A minibinder against the chromosome partition protein Smc

We start from a 92-residue helical minibinder, modelled with its second and third helices lying along a helical stretch of the chromosome partition protein Smc.

The target sequence: MKKIINSVNEKLESLILKYKDSIDEANNKIVGELNAQHKRLQNIQNKIQELSIDYRNLEQAILKDKNEAIVPSLKDLKRSCSEKLKLSEEIKKDILFIIENLHKEIRSNNKEFRLFKEKIQTIQNSITDLCKN

The starting binder: SEKRYKKAVKKLEKAIANAEKVLAGDSSSDEVLKALQNLVDALSDALDAVEDLAADPSGNYRDLIKAGFKLIRKGLDIAQKLLDVLKEMKAQ

Here is the predicted structure of the unmutated complex.
């Protein structure tokens, strides 16, 4: 009984460290994904800015151009630019949602480690109580 | 890595099932102790396998890792129950 209980207690100590290492590995991968998503966010924000400028320039060209032959083509380009802006805004929204969920996952992993550690400590206290008599 | 994980999960599930059977039945203190030892050994192997899978750059194993942590937590809850039974047996 005492030899088995001592072996169990030693393994319980190692479980805290192993769980922490596993959580750190999982969180490190999530941080890597966060870094990639932040880069995607910057890129899509830059694209939205460029498309917004293009849209404004097309508006000005349509207003200034008295040649009826090219105005329908400029309006087609403006519509295409507006569609690209709308798609880019949806991509930005998706990226922000992914970033939010990645942060939630890190917090959930850290909570799981805290709960695991508390449960191990409770078990270790139970072992101590068992051995006192 | 994924094969090691599946083997460790199967071992832990078997250890959990055995421990649940020991908790529900008419078990001696030696049987409860052996179930506890086997369960902690399986938990240790499962954590090693989850760590290997988490560190594996060749794939995205996030769902498997989460499932592994859930099973490990269930195993730890059952380990506590086995200890509670041992305390009751000793307390007389």
């Amino acid at each position: 009984m005492k030899k088995i209980i001592n072996s169990v207690n030693e393994k319980l100590e190692s479980l805290i460290l192993k769980y922490k290492d596993s959580i750190d590995e999982a969180n490190n991968k999530i941080v890597g994904e966060l870094n990639a998503q932040h880069k995607r966010l910057q890129n899509i924000q830059n694209k939205i800015q460029e498309l917004s400028i293009d849209y404004r320039n097309l508006e000005q060209a349509i207003l200034k151009d008295k040649n009826e032959a090219i105005v329908p083509s400029l309006k087609d380009l403006k519509r295409s630019c507006s569609e690209k802006l709308k798609l880019s805004e949806e991509i930005k929204k998706d990226i922000l949602f992914i970033i939010e969920n990645l942060h939630k996952e890190i917090r959930s992993n850290n909570k799981e480690f805290r709960l695991f550690k508390e449960k191990i400590q409770t078990i270790q206290n139970s072992i101590t109580d068992l051995c006192k008599n | 890595s994924e094969k090691r994980y599946k083997k460790a999960v199967k071992k832990l599930e078997k250890a959990i099932a055995n421990a649940e059977k020991v908790l529900a039945g008419d078990s001696s203190s030696d049987e409860v102790l052996k179930a506890l030892q086997n369960l902690v050994d399986a938990l240790s192997d499962a954590l090693d396998a989850v760590e290997d899978l988490a560190a594996d750059p060749s794939g995205n194993y996030r769902d498997l890792i989460k499932a592994g942590f859930k099973l490990i937590r269930k195993g730890l809850d059952i380990a506590q129950k086995l200890l509670d039974v041992l305390k009751e047996m000793k307390a007389q």

The binder's second helix ran along the target from M1 to K29, while its third lay mostly against the stretch from E105 to N133. Leucines supplied much of the packing, with salt bridges alongside. Every structure and effect here was computed, by comparing predicted interfaces, and none was measured. Each trial built on the best design so far, the current lead.

Trial 1 was Q37F/D77R. The binder's Q37 had packed against the target's I4, and D77 had formed a salt bridge with its K119. The change was predicted to hurt binding badly, and the binder could no longer be placed with confidence. Arginine facing K119 would turn attraction into repulsion, though the phenylalanine may share the blame.

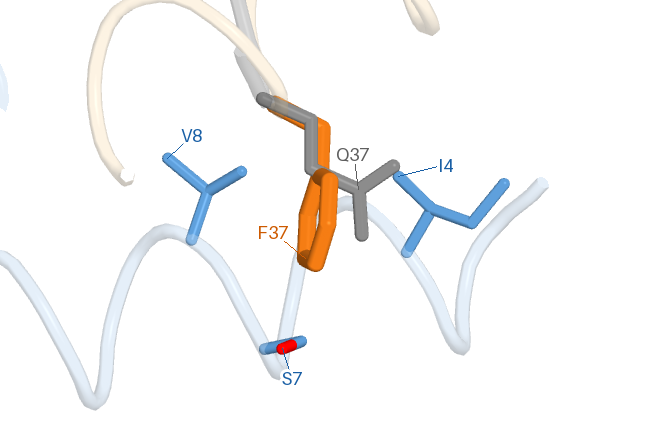
Q37F near the target's I4, S7 and V8, with the old side chain gray, the new one orange and target residues blue. Throughout, dashed lines are the polar contacts of just the one model drawn; some don't hold up in repeat predictions, and the text doesn't count them.

Trial 2 was V40Y/R62H. V40 had rested on the target's K11, and R62 had formed salt bridges with its E33 and E105. This left the predicted hold far looser than the current lead's, with no reliable pose. Histidine is shorter than arginine and mostly uncharged, so it probably could not keep those bridges, and tyrosine may have crowded the valine's site.

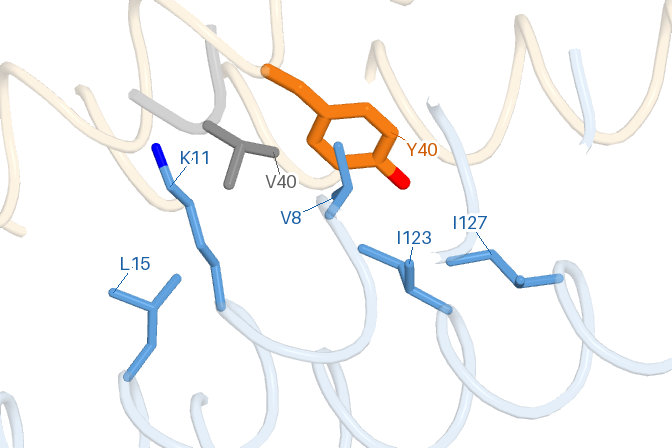
V40Y with the target's V8, K11, L15, I123 and I127.

Trial 3 was V50L/F69K. V50 had only grazed the target's S22, while F69 had packed on its Y19, S22 and I23. Here predicted affinity climbed, and this became the current lead. L50 still only grazed S22. K69 lay against Y19 and formed a salt bridge with the target's E112, which the binder's R73 gave up. With one bridge traded for another, the contacts don't clearly explain the gain, but the aromatic ring was evidently dispensable.

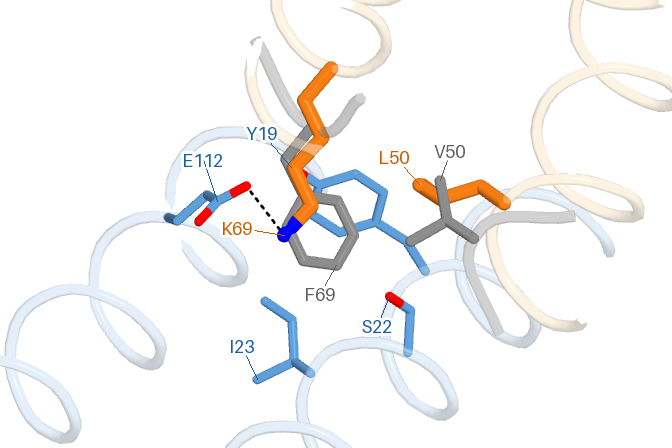
F69K and V50L with the target's Y19, S22, I23 and E112.

Trial 4 was D48Q/E51Q/I72M. D48 had formed a salt bridge with the target's K18, E51 had sat near the like-charged D21, and I72 had brushed F116. The change was about neutral for predicted binding, and the lead stayed. Both glutamines hydrogen-bonded to K18, Q51 through that residue's backbone, while M72 found no steady partner. The binder's S44 and A54 lost hydrogen bonds, so relief from repulsion may have been offset by losses elsewhere.

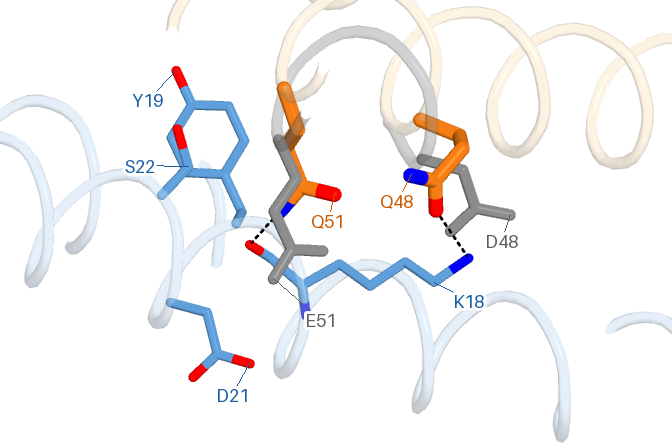
E51Q and D48Q with the target's K18, Y19, D21 and S22.

Trial 5 was L43K/K69D/L83V. L43 had packed on the target's L15, K69 had paired with E112, and L83 had lain against I123, S126 and I127. The modelled hold became far looser, and no trustworthy pose emerged. Each change offers a possible cause: a charge on a greasy contact, an acid facing an acid, and a shorter reach toward the isoleucines.

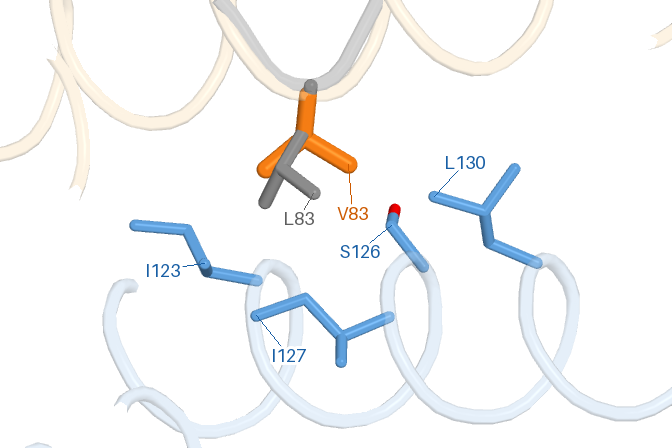
L83V with the target's I123, S126, I127 and L130.

Trial 6 was L33K/S44Y/E51L. L33 had covered the target's M1, I4 and I5, S44 had hydrogen-bonded to K18, and E51 was still beside D21. Predicted affinity fell steeply, leaving the binder's position uncertain. Lysine is a poor match for that nonpolar patch, and tyrosine may not fit where serine did, but we can't separate the effects.

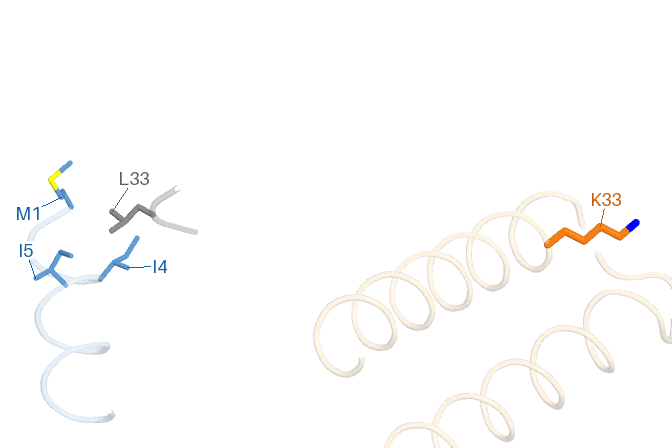
L33K, laid onto the earlier design's pose, with the target's M1, I4 and I5.

Trial 7 was E51K/A54D/L86F. E51 had neighboured the target's D21, the backbone of A54 had hydrogen-bonded to K29, and L86 had packed on L130. The change hurt predicted binding severely and gave no dependable pose. Lysine should complement D21, so I would suspect the aspartate introduced near the target's E25, or the bulkier ring at 86.

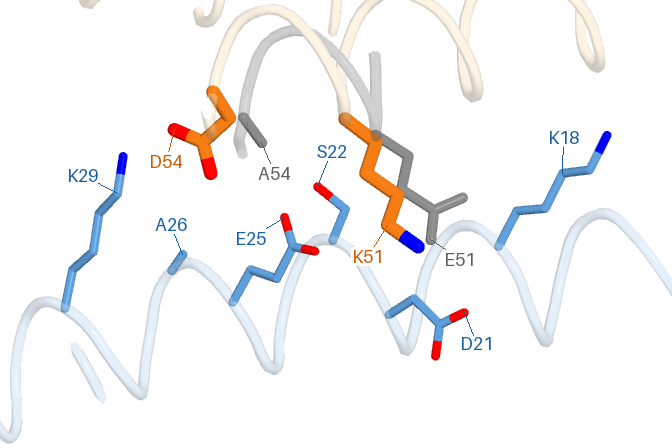
E51K and A54D with the target's K18, D21, S22, E25, A26 and K29.

Trial 8 was L36P/Q80L/L86I. L36 had packed on the target's V8, Q80 had touched I123 and hydrogen-bonded to S126, and L86 had met L130. The computed hold was far looser than the lead's, with no convincing placement. Proline probably disrupted the second helix, and leucine cannot make the glutamine's hydrogen bond.

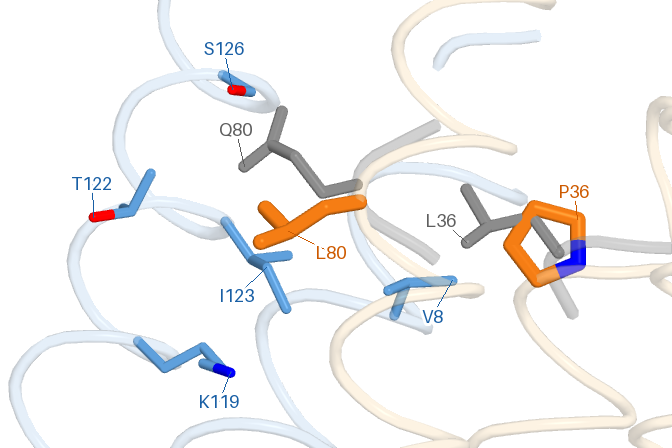
Q80L and L36P with the target's V8, K119, T122, I123 and S126.

Trial 9 was L33R/L36F/R73Q. The two leucines had covered the target's M1, I4, I5 and V8, while R73 by now only skimmed K119. Expected affinity dropped sharply, and the pose was again unresolved. Adding charge and bulk to the same nonpolar end may have spoiled its fit.

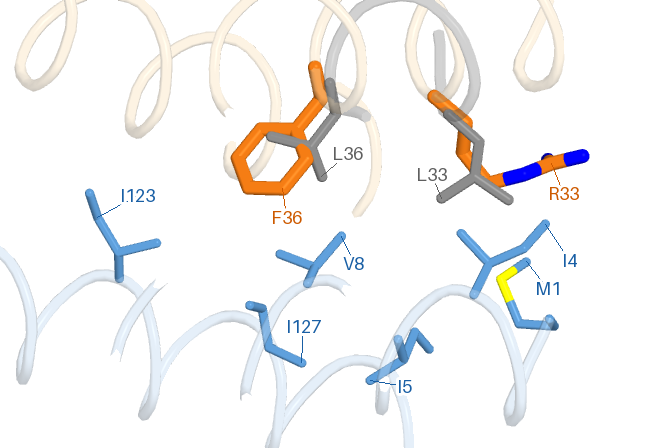
L33R and L36F with the target's M1, I4, I5, V8, I123 and I127.

Trial 10 was L33A/A55F/L76K. L33 had packed on the target's first residues, A55 had lightly touched E25 and K29, and L76 had nestled among F116, K119, I120 and I123. The change was predicted to hurt binding greatly, and the complex could not be modelled confidently. Lysine at 76 is a natural suspect, since it would bury a charge in a hydrophobic patch beside another lysine.

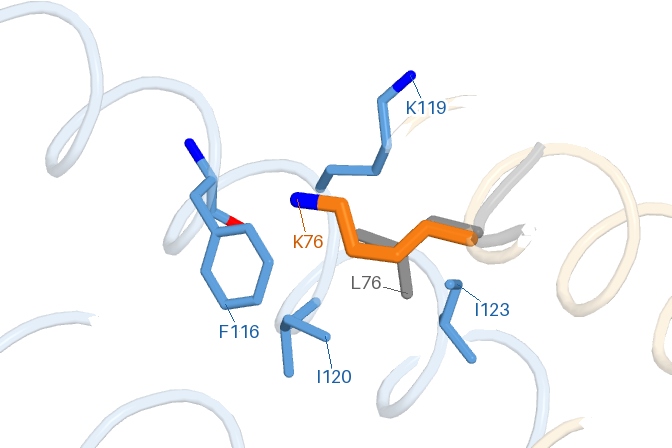
L76K, laid onto the earlier design's pose, with the target's F116, K119, I120 and I123.

Trial 11 was L33E/L36I/A55D. L33 had met the target's M1, I4 and I5, L36 had met V8, and A55 had sat at the edge of E25 and K29. This left the predicted hold looser, and the lead stood. The binder shifted: E33 kept only M1, I36 scarcely reached V8, and D55 sat near the target's acidic E25. Contacts with K18 and Y19 were lost too. Thinner packing and charge repulsion probably both contributed.

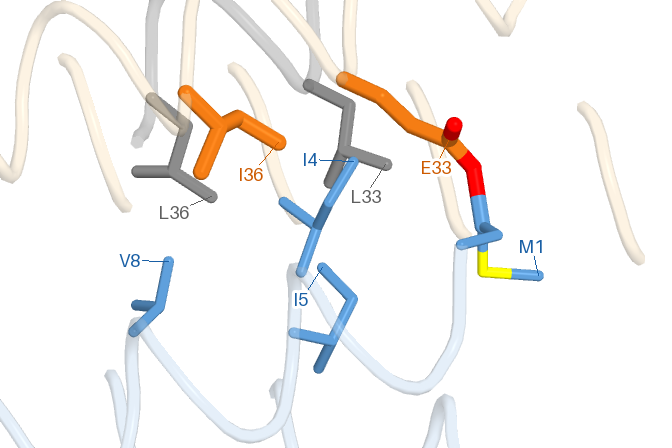
L33E and L36I with the target's M1, I4, I5 and V8.

Trial 12 was L33A/E51Q/K69G. L33 had packed on the target's M1, I4 and I5, E51 had faced D21, and K69 had touched Y19 and bridged to E112. Predicted affinity rose, giving us a new lead. A33 still met M1 and I4, and Q51 hydrogen-bonded to D21, with a backbone bond to S22. G69 hardly touched Y19, but the binder's V40, L47 and L50 gained packing on the target's V8, F116 and Y19, respectively. Perhaps smaller side chains let the helices settle closer while glutamine removed a repulsion. No single change earns the credit, though A33's presence here points suspicion in trial 10 toward the other two changes.

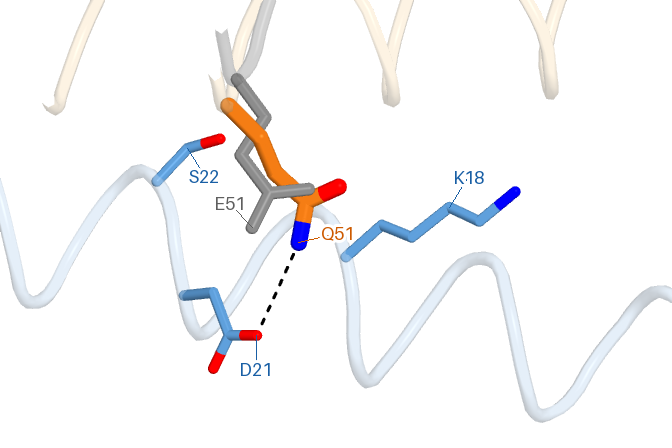
E51Q with the target's K18, D21 and S22.

Trial 13 was Q37W/L50H/L83S. Q37 had rested on the target's I4, L50 on Y19 and S22, and L83 on I123, S126 and I127. The change hurt predicted binding, so we kept the lead. W37 spread across I4, V8 and K11 and hydrogen-bonded to S7, but H50 and S83 made only glancing contacts. The tryptophan's gains apparently did not make up for losing two leucines.

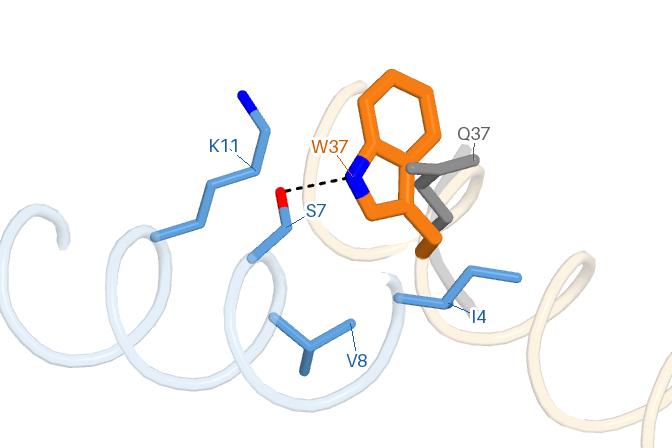
Q37W with the target's I4, S7, V8 and K11.

Trial 14 was N60D/I65V/I72M. N60, in a loop, had grazed the target's E33, I65 had made no steady contact, and I72 had packed on F116. The predicted hold became tighter, and this design took the lead. V65 packed on S22, I23 and A26 and made a backbone hydrogen bond to Y19, while the binder's A54 and R62 gained packing on E25 and A26. Closer seating here may have outweighed the drawbacks: M72 only brushed F116, and the binder's D60 and D63 now lay near the target's acidic E33 and E105.

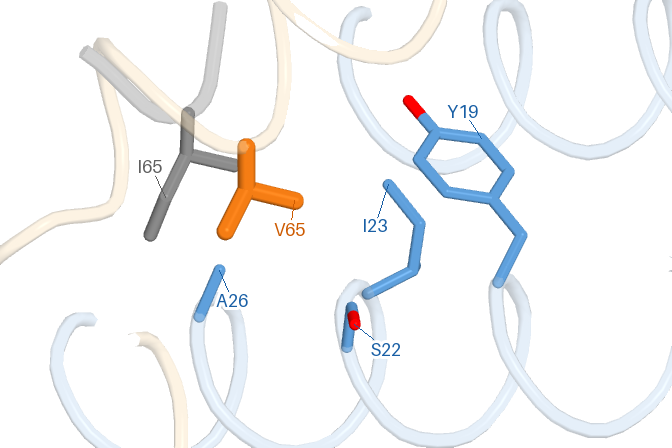
I65V with the target's Y19, S22, I23 and A26.

Trial 15 was A33Y/L47Y/A54H. A33 had touched the target's M1 and I4, L47 had packed on L15, K18 and Y19, and A54 on S22 and E25. Modelled affinity fell a long way. Yet all three found partners: Y33 added I5, Y47 met L15, Y19 and F116, and H54 reached A26 and made a backbone bond to K29. Meanwhile the binder's Q51 lost D21, and L50 lost S22. The larger side chains may have propped the helix away, though the contacts hardly explain so large a fall.

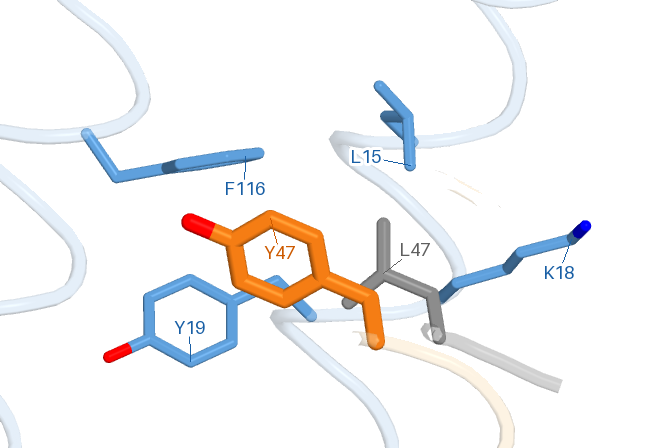
L47Y with the target's L15, K18, Y19 and F116.

Trial 16 was R62V/L83D. R62 had packed on the target's A26 and I30 and bridged to E33 and E105, while L83 had packed on I123 and I127. The change was predicted to hurt binding heavily, and no credible pose remained. Valine cannot form those salt bridges, and aspartate is ill suited to a pair of isoleucines, so either could be responsible.

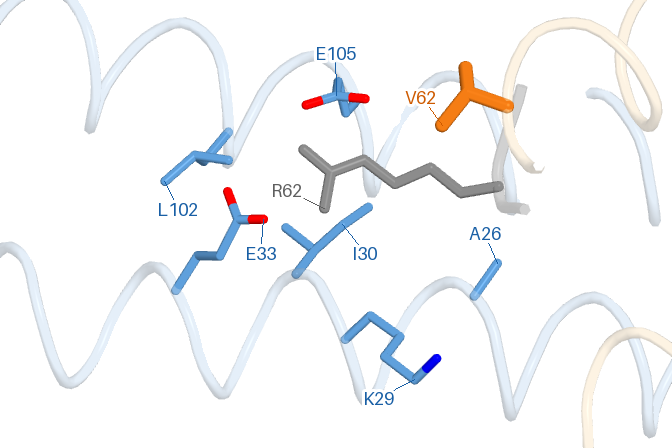
R62V, laid onto the earlier design's pose, with the target's A26, K29, I30, E33, L102 and E105.

The best design overall was therefore the lead from trial 14, which carried L33A/V50L/E51Q/N60D/I65V/F69G/I72M relative to the start. Its interface was modelled with confidence, and its predicted binding was far better than the starting design's.

The final sequence: SEKRYKKAVKKLEKAIANAEKVLAGDSSSDEVAKALQNLVDALSDALDALQDLAADPSGDYRDLVKAGGKLMRKGLDIAQKLLDVLKEMKAQ

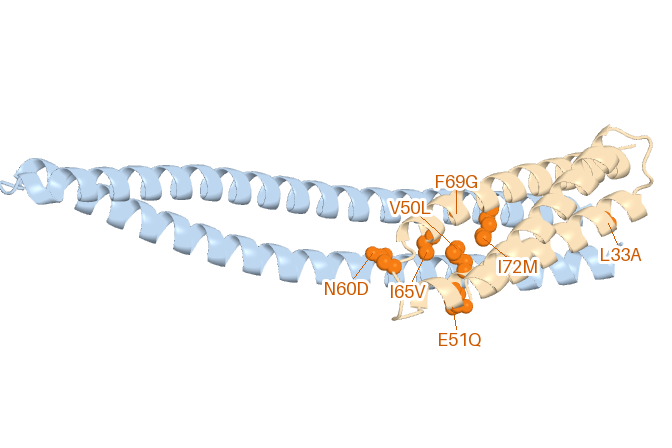
The whole final complex, with the target pale blue, the binder pale orange and side chains that differ from the start as orange spheres.

So what does this target want? Changes always came in groups, so the lessons for single positions are inferences. The predictions favor a spine of aliphatic binder residues: L36 and V40 on the target's V8, L47 and L50 around Y19, L76 among F116, I120 and I123, L83 on I123 and I127, and L86 on L130. They favor small side chains at binder positions 33, 54 and 69, and a compact valine at 65 against the target's S22, I23 and A26.

Along the edges, they favor complementary polar groups: the binder's R62 facing E33 and E105, R73 facing E112, K87 facing D129, and the acids D41, D48 and D77 facing K11, K18 and K119. Glutamine appears to suit position 51, beside the target's D21, and position 80, beside S126.

The predictions argue against charges on the hydrophobic spine or at position 33, proline in the second helix, acids near the target's E25, and giving up R62 or L83. Every trial that added an aromatic ring at the interface also lowered predicted binding, even when the ring gained contacts, which suggests that a close fit matters more here than bulk.